Substitutions in a nanobody against an Endozoicomonas SWIM zinc finger protein

The starting design is a nanobody (VHH) that sets its three CDR loops and part of its framework against a SWIM zinc finger family protein from an unclassified Endozoicomonas. All structures and binding outcomes here are computed predictions, not measurements.

Target: MHSLNPDLIDLFRAKTAQRGVDYFRRNKVISLELDDETGILSGQVKGSEGRVYLVDIELNPYPDDPAEDAVSGTCTCPIQFNCKHVCALMLRAEKHFGRGSN

Starting design: QVQLVESGGGLVQAGDSLRLSCAASGRTSSLLRMGWFRQAPGKERERVASIDLFVGFTDYADSVKGRFTISRDNAKRTLYLQMNTLKPEDTAVYYCAARSVRNEVYWGQGTQVTVSS

Co-folded model of the target and the binder:
Amino acid sequence: MHSLNPDLIDLFRAKTAQRGVDYFRRNKVISLELDDETGILSGQVKGSEGRVYLVDIELNPYPDDPAEDAVSGTCTCPIQFNCKHVCALMLRAEKHFGRGSN
Amino acid sequence: QVQLVESGGGLVQAGDSLRLSCAASGRTSSLLRMGWFRQAPGKERERVASIDLFVGFTDYADSVKGRFTISRDNAKRTLYLQMNTLKPEDTAVYYCAARSVRNEVYWGQGTQVTVSS
């Protein structure tokens, strides 16, 4: 079984990471798509009471400057940035595409 | 701390292939992205290719698309650049770079690639 990279969750505050892992384990990520041309990872994450949030993660927003390369995501939820939904989508993407897969 | 060591450079003729390697050592589990940059004499350093280390998205400069392939071997903690159909304009020092989840950027010492006409 592919284990998740524990350092990936260090992109988030501890509470956000805990809730993101919970959402990932409870299968709240209901869609996942990687656009191979743009490097945008997109997905839908279920929230409370039937709400669905849209998440976009740019994998290489500053391709010419590695010092500016931040992996950060946006979400339609009220938090908007680096929320638990972004964390959950990143965890789902790592499992699906697999950092340890060859 | 992470150390990057490039190898595989050399002198070749136009049309030849080369494979560059970048061995990563140290705290490599924290790396988020790795890539290759190059710098020709009198020119600014430019991106060649990159790969993110959690989903495997690859990105290439237009000048090398279709000729170069970036890949990695997680077991060996090694990044590769396969360079096919080399041209004199590919002549440069090639640098391996890596970026951690903590915004740390690491560079190798570089390896020279010279493509003669």

Numbering is sequential along each chain, not an antibody scheme, and residues belong to the binder unless identified as the target's. CDR2 covers a hydrophobic patch around target Leu59, Met90 and Phe97. Arg33, Arg99 and several framework residues meet the target loop from Asn60 to Ala70, while Ser29 and Val101 reach the target helix bearing Asp7 and Leu11. Each round alters the running best, and only favorable substitutions carry forward.

1. Ser29 in CDR1 hydrogen-bonds to target Asp7. What does Ser29His do? Result: It is predicted to impair binding. No reliable pose emerges, but the ring may be too bulky to replace a small hydroxyl beside the carboxylate.

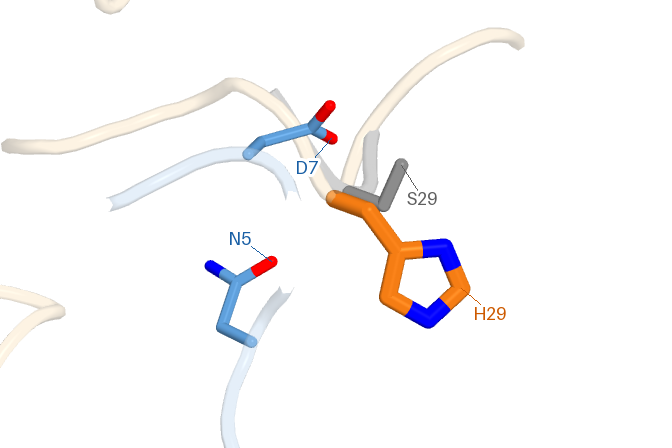
Ser29His, overlaid on the earlier pose near target Asn5 and Asp7, with the old side chain gray, the new one orange and target residues blue. In every panel, a dashed line is a polar contact in that particular model; the text follows the consensus of the predictions, so the two can differ.

2. Arg33 in CDR1 hydrogen-bonds to the target's Asn60 and Leu59 backbone. How does Arg33Tyr fare? Result: The substitution is computed to be unfavorable. Its placement is uncertain, though a rigid phenol probably cannot reproduce arginine's hydrogen bonding.

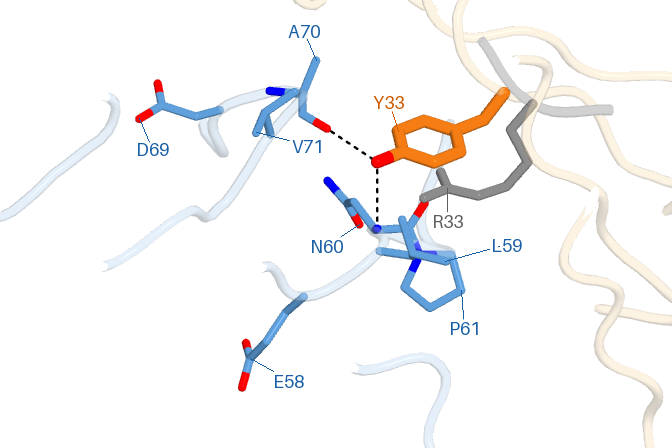
Arg33Tyr beside target Leu59, Asn60 and Pro61.

3. Arg33 holds target Leu59 and Asn60, while Leu53 in CDR2 grazes target Arg99. What follows from Arg33Leu with Leu53Trp? Result: The pair is predicted to impair binding, and its pose is unresolved. Leucine lacks arginine's hydrogen-bond donors, but the bulky tryptophan could also be responsible.

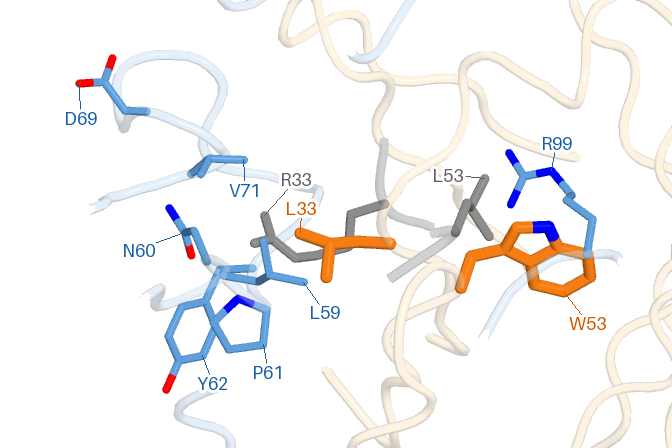
Arg33Leu and Leu53Trp with target Leu59, Asn60 and Arg99.

4. Val55 in CDR2 rests against target Leu59, Ala93 and Phe97, whereas Leu53 is peripheral. What about Leu53Ile with Val55Met? Result: Together they are computed to be unfavorable. Both keep hydrophobic character, so shape may matter, but there is no dependable pose to explain the loss.

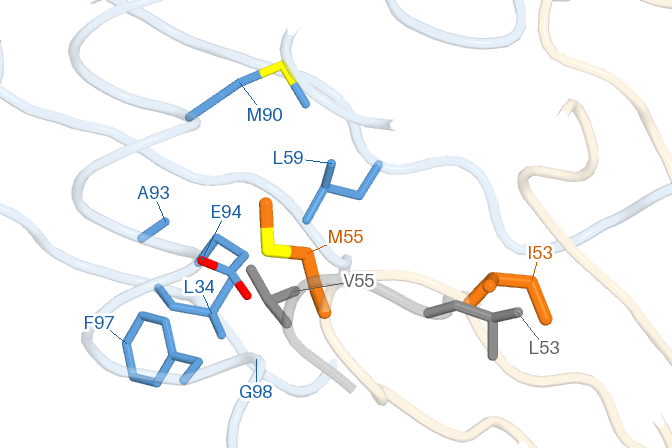
Leu53Ile and Val55Met near target Leu59, Ala93 and Phe97.

5. Phe57 in CDR2 lies against target Asp36, Thr38, Gly39 and Leu59. What does the added hydroxyl of Phe57Tyr do? Result: It is predicted to improve binding and joins the running best. The ring keeps its neighbors, while Arg33 loses its hydrogen bond to target Asn60. A hydroxyl may suit this polar loop, although the contacts show no clear cause.

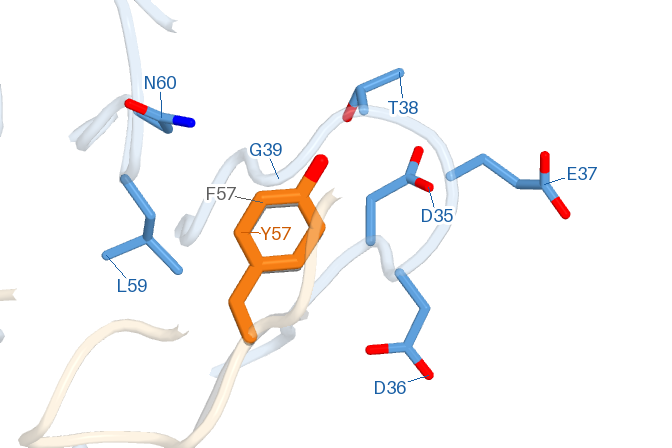
Phe57Tyr against target Asp36, Thr38 and Gly39.

6. Val101 in CDR3 touches target Asp7 and Leu11. How does Val101Ser compare? Result: Serine is computed to be unfavorable, with no trustworthy pose. A small polar group probably covers the target's leucine less well than valine does.

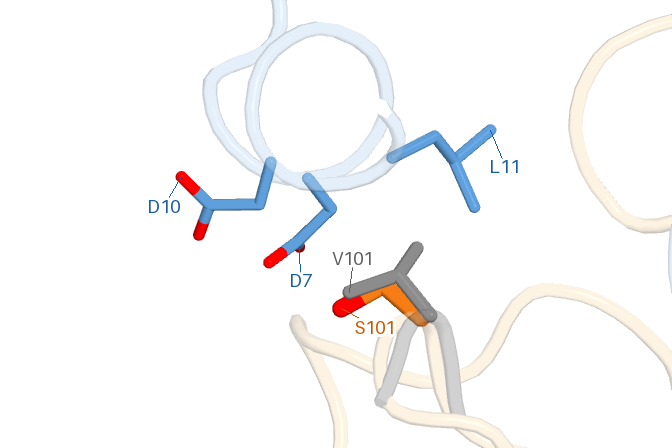
Val101Ser beside target Asp7, Asp10 and Leu11.

7. Asp59 in CDR2 hydrogen-bonds to target Asn60. What happens when Asp59Arg reverses its charge? Result: Binding is predicted to improve greatly, and the substitution is kept. The pose shifts, with Arg59 hydrogen-bonding to the target's Glu37 backbone and lying along target Pro61 and Tyr62. Arg33 trades the backbone of target Leu59 for that of target Asn60 and Tyr62. Arginine's reach and positive charge plausibly suit this acidic neighborhood.

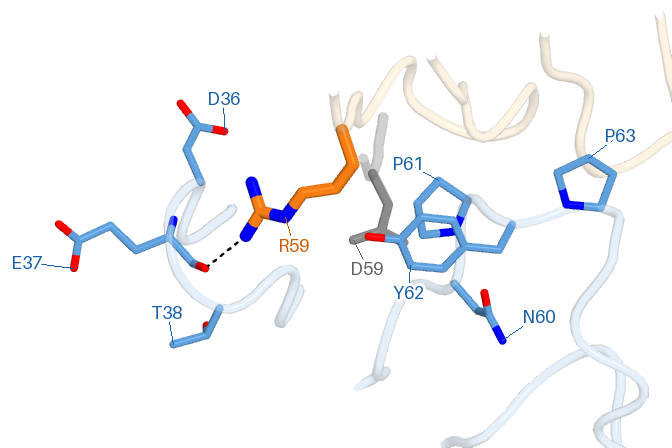
Asp59Arg among target Glu37, Asn60, Pro61 and Tyr62.

8. Arg33 now runs along target Asn60 to Pro63, bonding to the backbone. What does Arg33Tyr do in this setting? Result: It is computed to be strongly unfavorable. Tyrosine bonds to the backbone at target Asn60 and Ala70 but gives up target Tyr62, and Arg59 loses its bond to target Glu37. The ring may disturb the arrangement gained in round 7.

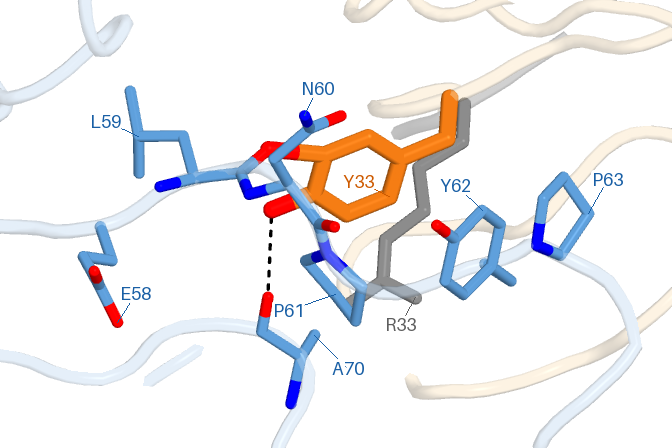
Arg33Tyr with target Asn60, Tyr62 and Ala70.

9. Arg33 spans that same stretch, and Asp52 in CDR2 touches target Pro61. How does Arg33Ser with Asp52Phe fare? Result: The pair is computed to be favorable and carries forward. Ser33 touches only target Pro61, while Phe52 spreads over target Leu59, Asn60, Pro61, Ala70, Val71 and Met90. New hydrogen bonds link Phe54 to target Gly98 and Arg99 to target Glu68. Serine may make room for the ring to bury hydrophobic surface, though this round cannot divide the credit.

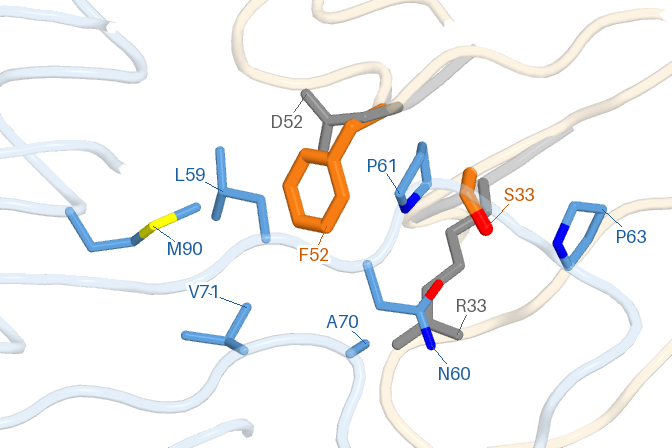
Arg33Ser and Asp52Phe near target Leu59, Pro61 and Val71.

10. Met34 in CDR1 scarcely reaches target Pro61 and Pro63, while Phe54 in CDR2 contacts target Asn5, Leu8, Met90 and Glu94. What comes of Met34Gln with Phe54Met? Result: They are predicted to improve binding, and both stay. Gln34 remains marginal. Met54 drops target Asn5 but keeps the other contacts and the backbone bond to target Gly98. A flexible chain may fit better between the helices, but the contacts do not show which substitution helps.

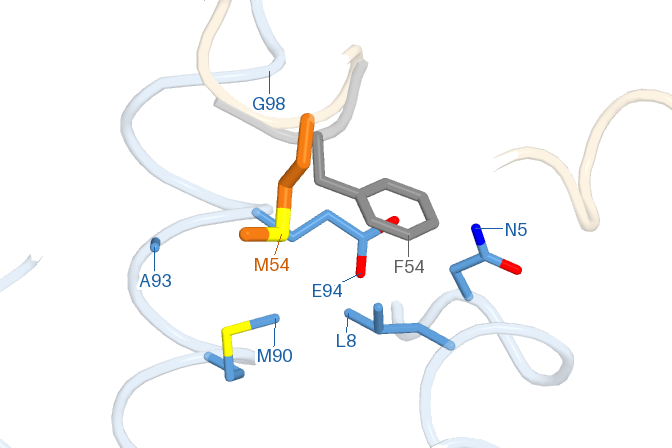
Phe54Met among target Leu8, Met90, Glu94 and Gly98.

11. Ser50 in CDR2 sits against target Pro61 and Tyr62, and Arg102 in CDR3 forms a salt bridge with target Asp10. What about Ser50Phe with Arg102Asn? Result: This combination is computed to be unfavorable. Phe50 adds target Pro63, but Asn102 finds no stable partner and Asn103 releases target Pro66. Losing the salt bridge may outweigh the added packing, or the ring may itself be disruptive.

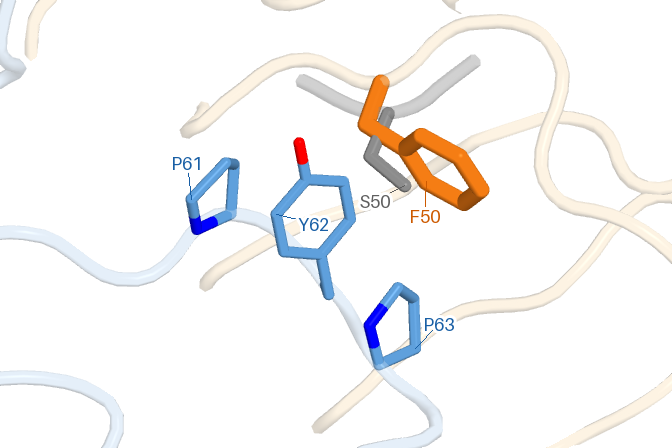
Ser50Phe beside target Pro61, Tyr62 and Pro63.

12. Leu32 in CDR1 contacts target Leu11, and Ser50 adjoins target Pro61 and Tyr62. What do Leu32Phe and Ser50Arg do together? Result: They are predicted to impair binding severely, leaving no credible pose. Both enlarge side chains already touching the target, so crowding at either site is possible.

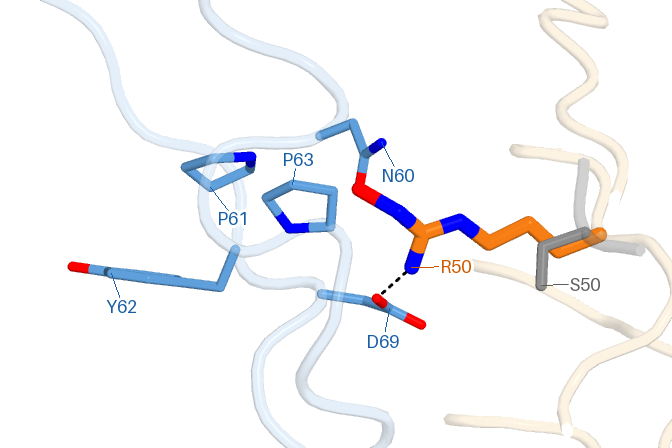
Ser50Arg near target Pro61, Tyr62 and Asp69.

13. Arg99 in CDR3 lies against target Pro63 and Ala70 and hydrogen-bonds to the target's Glu68 backbone. What is the effect of Arg99Ala? Result: It is computed to be highly unfavorable. The complex cannot be placed reliably, probably because a methyl group offers this acidic loop neither reach, charge nor hydrogen bonding.

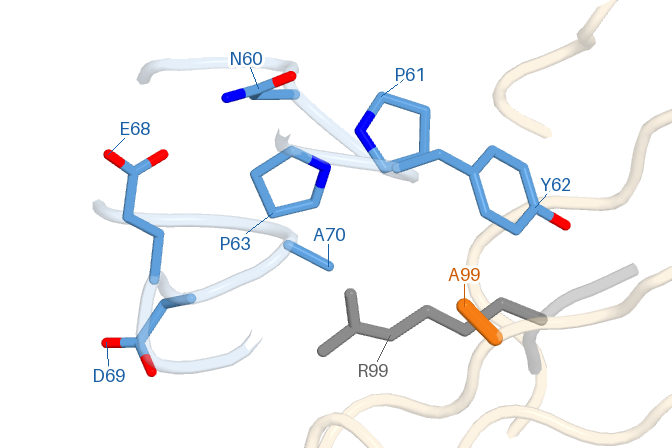
Arg99Ala with target Pro63, Glu68 and Ala70.

14. Ser33 touches target Pro61. With Phe52 present, how does the reversion Ser33Arg fare? Result: It is predicted to impair binding. Arginine gains broad contact and backbone bonds to target Tyr62 and Asp65, but Arg99 loses its hold on target Glu68 and Ala70. The arginines may compete for one loop, which would explain why serine is preferred in this setting.

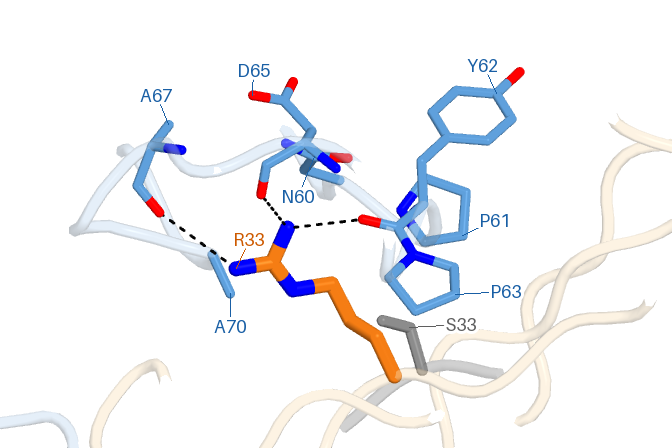
Ser33Arg along target Pro61, Tyr62 and Asp65.

15. Phe52 covers target Leu59, Asn60, Pro61 and Val71. What follows from Phe52Lys? Result: Lysine is computed to be very unfavorable. It retains only target Leu59 and Pro61, and Leu32 leaves target Leu11. Although the target is acidic, this largely nonpolar spot appears to prefer a ring to a charge.

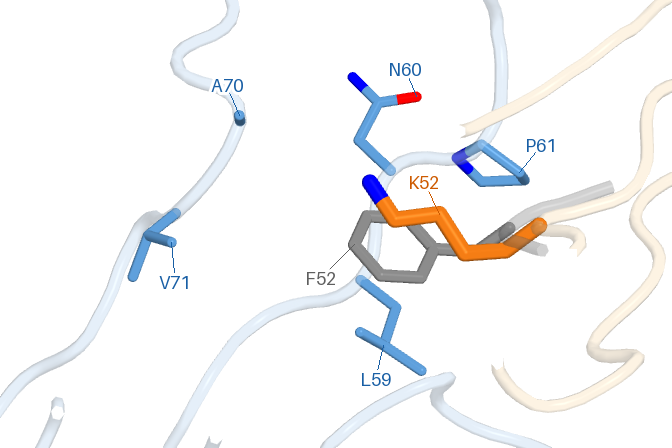
Phe52Lys against target Leu59, Pro61 and Val71.

16. Ala98 in CDR3 only brushes target Pro63. What does Ala98Trp do? Result: The substitution is predicted to impair binding. Tryptophan adds no real contact, and Ser29 loses its bonds to target Asn5 and Asp7, although Ser30 gains one to the latter. The bulk may act indirectly by displacing the binder's loops.

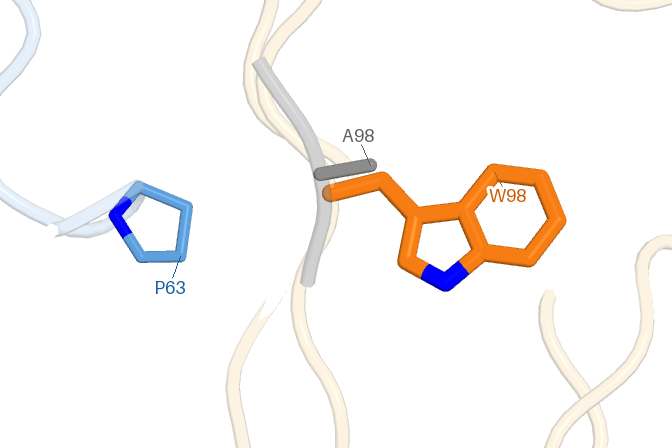
Ala98Trp near target Pro63.

17. Leu32 leans on target Leu11. How does Leu32Phe fare alone? Result: It is computed to be unfavorable. The ring meets target Ala70 instead, while Arg99 loses that same partner. Leucine's shape seems better matched to the target helix.

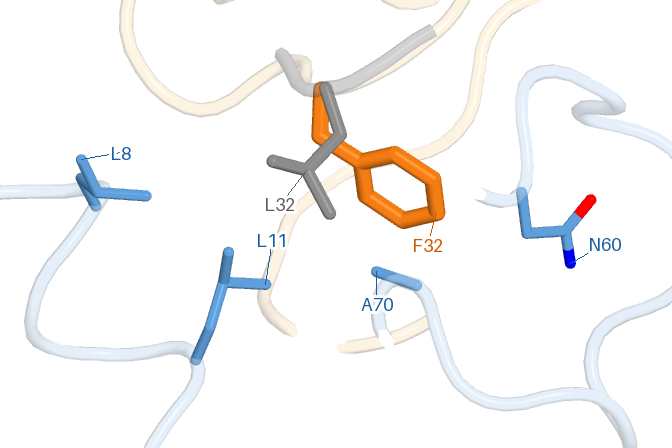
Leu32Phe with target Leu8, Leu11 and Ala70.

18. Gly35 in CDR1 makes only glancing contact with target Pro63. What happens with Gly35Asp? Result: Aspartate is predicted to impair binding sharply. No firm pose shows why, but a carboxylate may lack room here or be repelled by the acidic target loop.

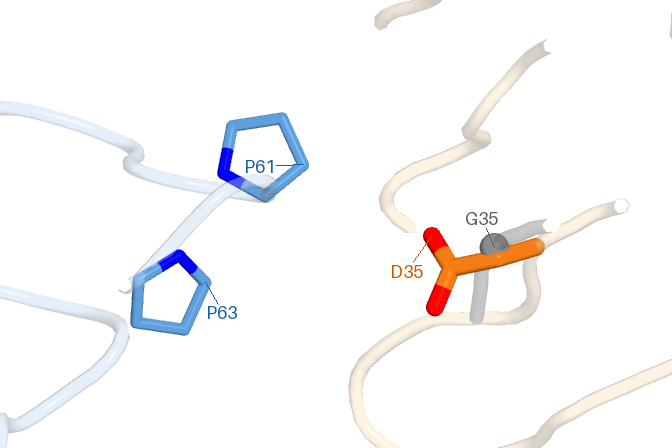
Gly35Asp near target Pro61 and Pro63.

19. Leu32 touches target Leu11, and Val55 nestles among target Leu34, Leu59 and Phe97. What comes of Leu32Met with Val55Gln? Result: The pair is computed to be strongly unfavorable. Met32 switches to target Ala70, Gln55 merely skims target Phe97 and Gly98, and Met54 loses target Met90. Lost hydrophobic packing is the likely cause, though neither substitution is isolated.

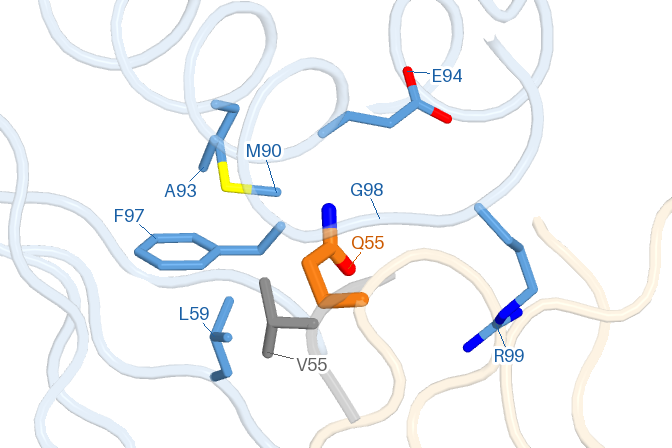
Val55Gln near target Leu59, Phe97 and Gly98.

The overall best is the design from round 10, carrying Arg33Ser, Met34Gln, Asp52Phe, Phe54Met, Phe57Tyr and Asp59Arg. Its interface is modelled with confidence, and it is predicted to bind far better than the start.

Final design: QVQLVESGGGLVQAGDSLRLSCAASGRTSSLLSQGWFRQAPGKERERVASIFLMVGYTRYADSVKGRFTISRDNAKRTLYLQMNTLKPEDTAVYYCAARSVRNEVYWGQGTQVTVSS

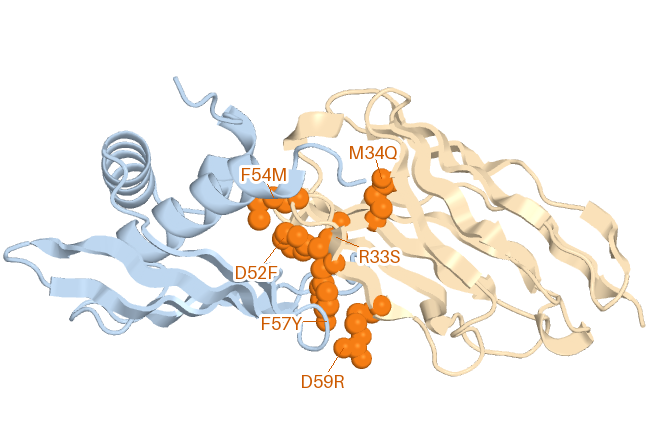
The final complex, with the target pale blue, the binder pale orange and side chains that differ from the start as orange spheres.

The predictions favor a hydrophobic center, with Phe52 on target Leu59, Pro61 and Val71, Met54 against target Leu8 and Met90, and Val55 beside target Phe97. Around it, they favor Tyr57 and the long, positive Arg59 and Arg99, all hydrogen-bonding to the backbone of acidic target loops. Along the target helix, the preferred design has aliphatic Leu32 and Val101 on target Leu11, a small hydroxyl from Ser29 at target Asp7, and Arg102 paired with target Asp10.

They also favor keeping positions 35 and 98 small, as well as 33 once Phe52 is present, and more tentatively 50. The changes to avoid are a charge at 52, tyrosine at 33, phenylalanine at 32, truncation of Arg99, and polar replacements for Val101 and probably Val55.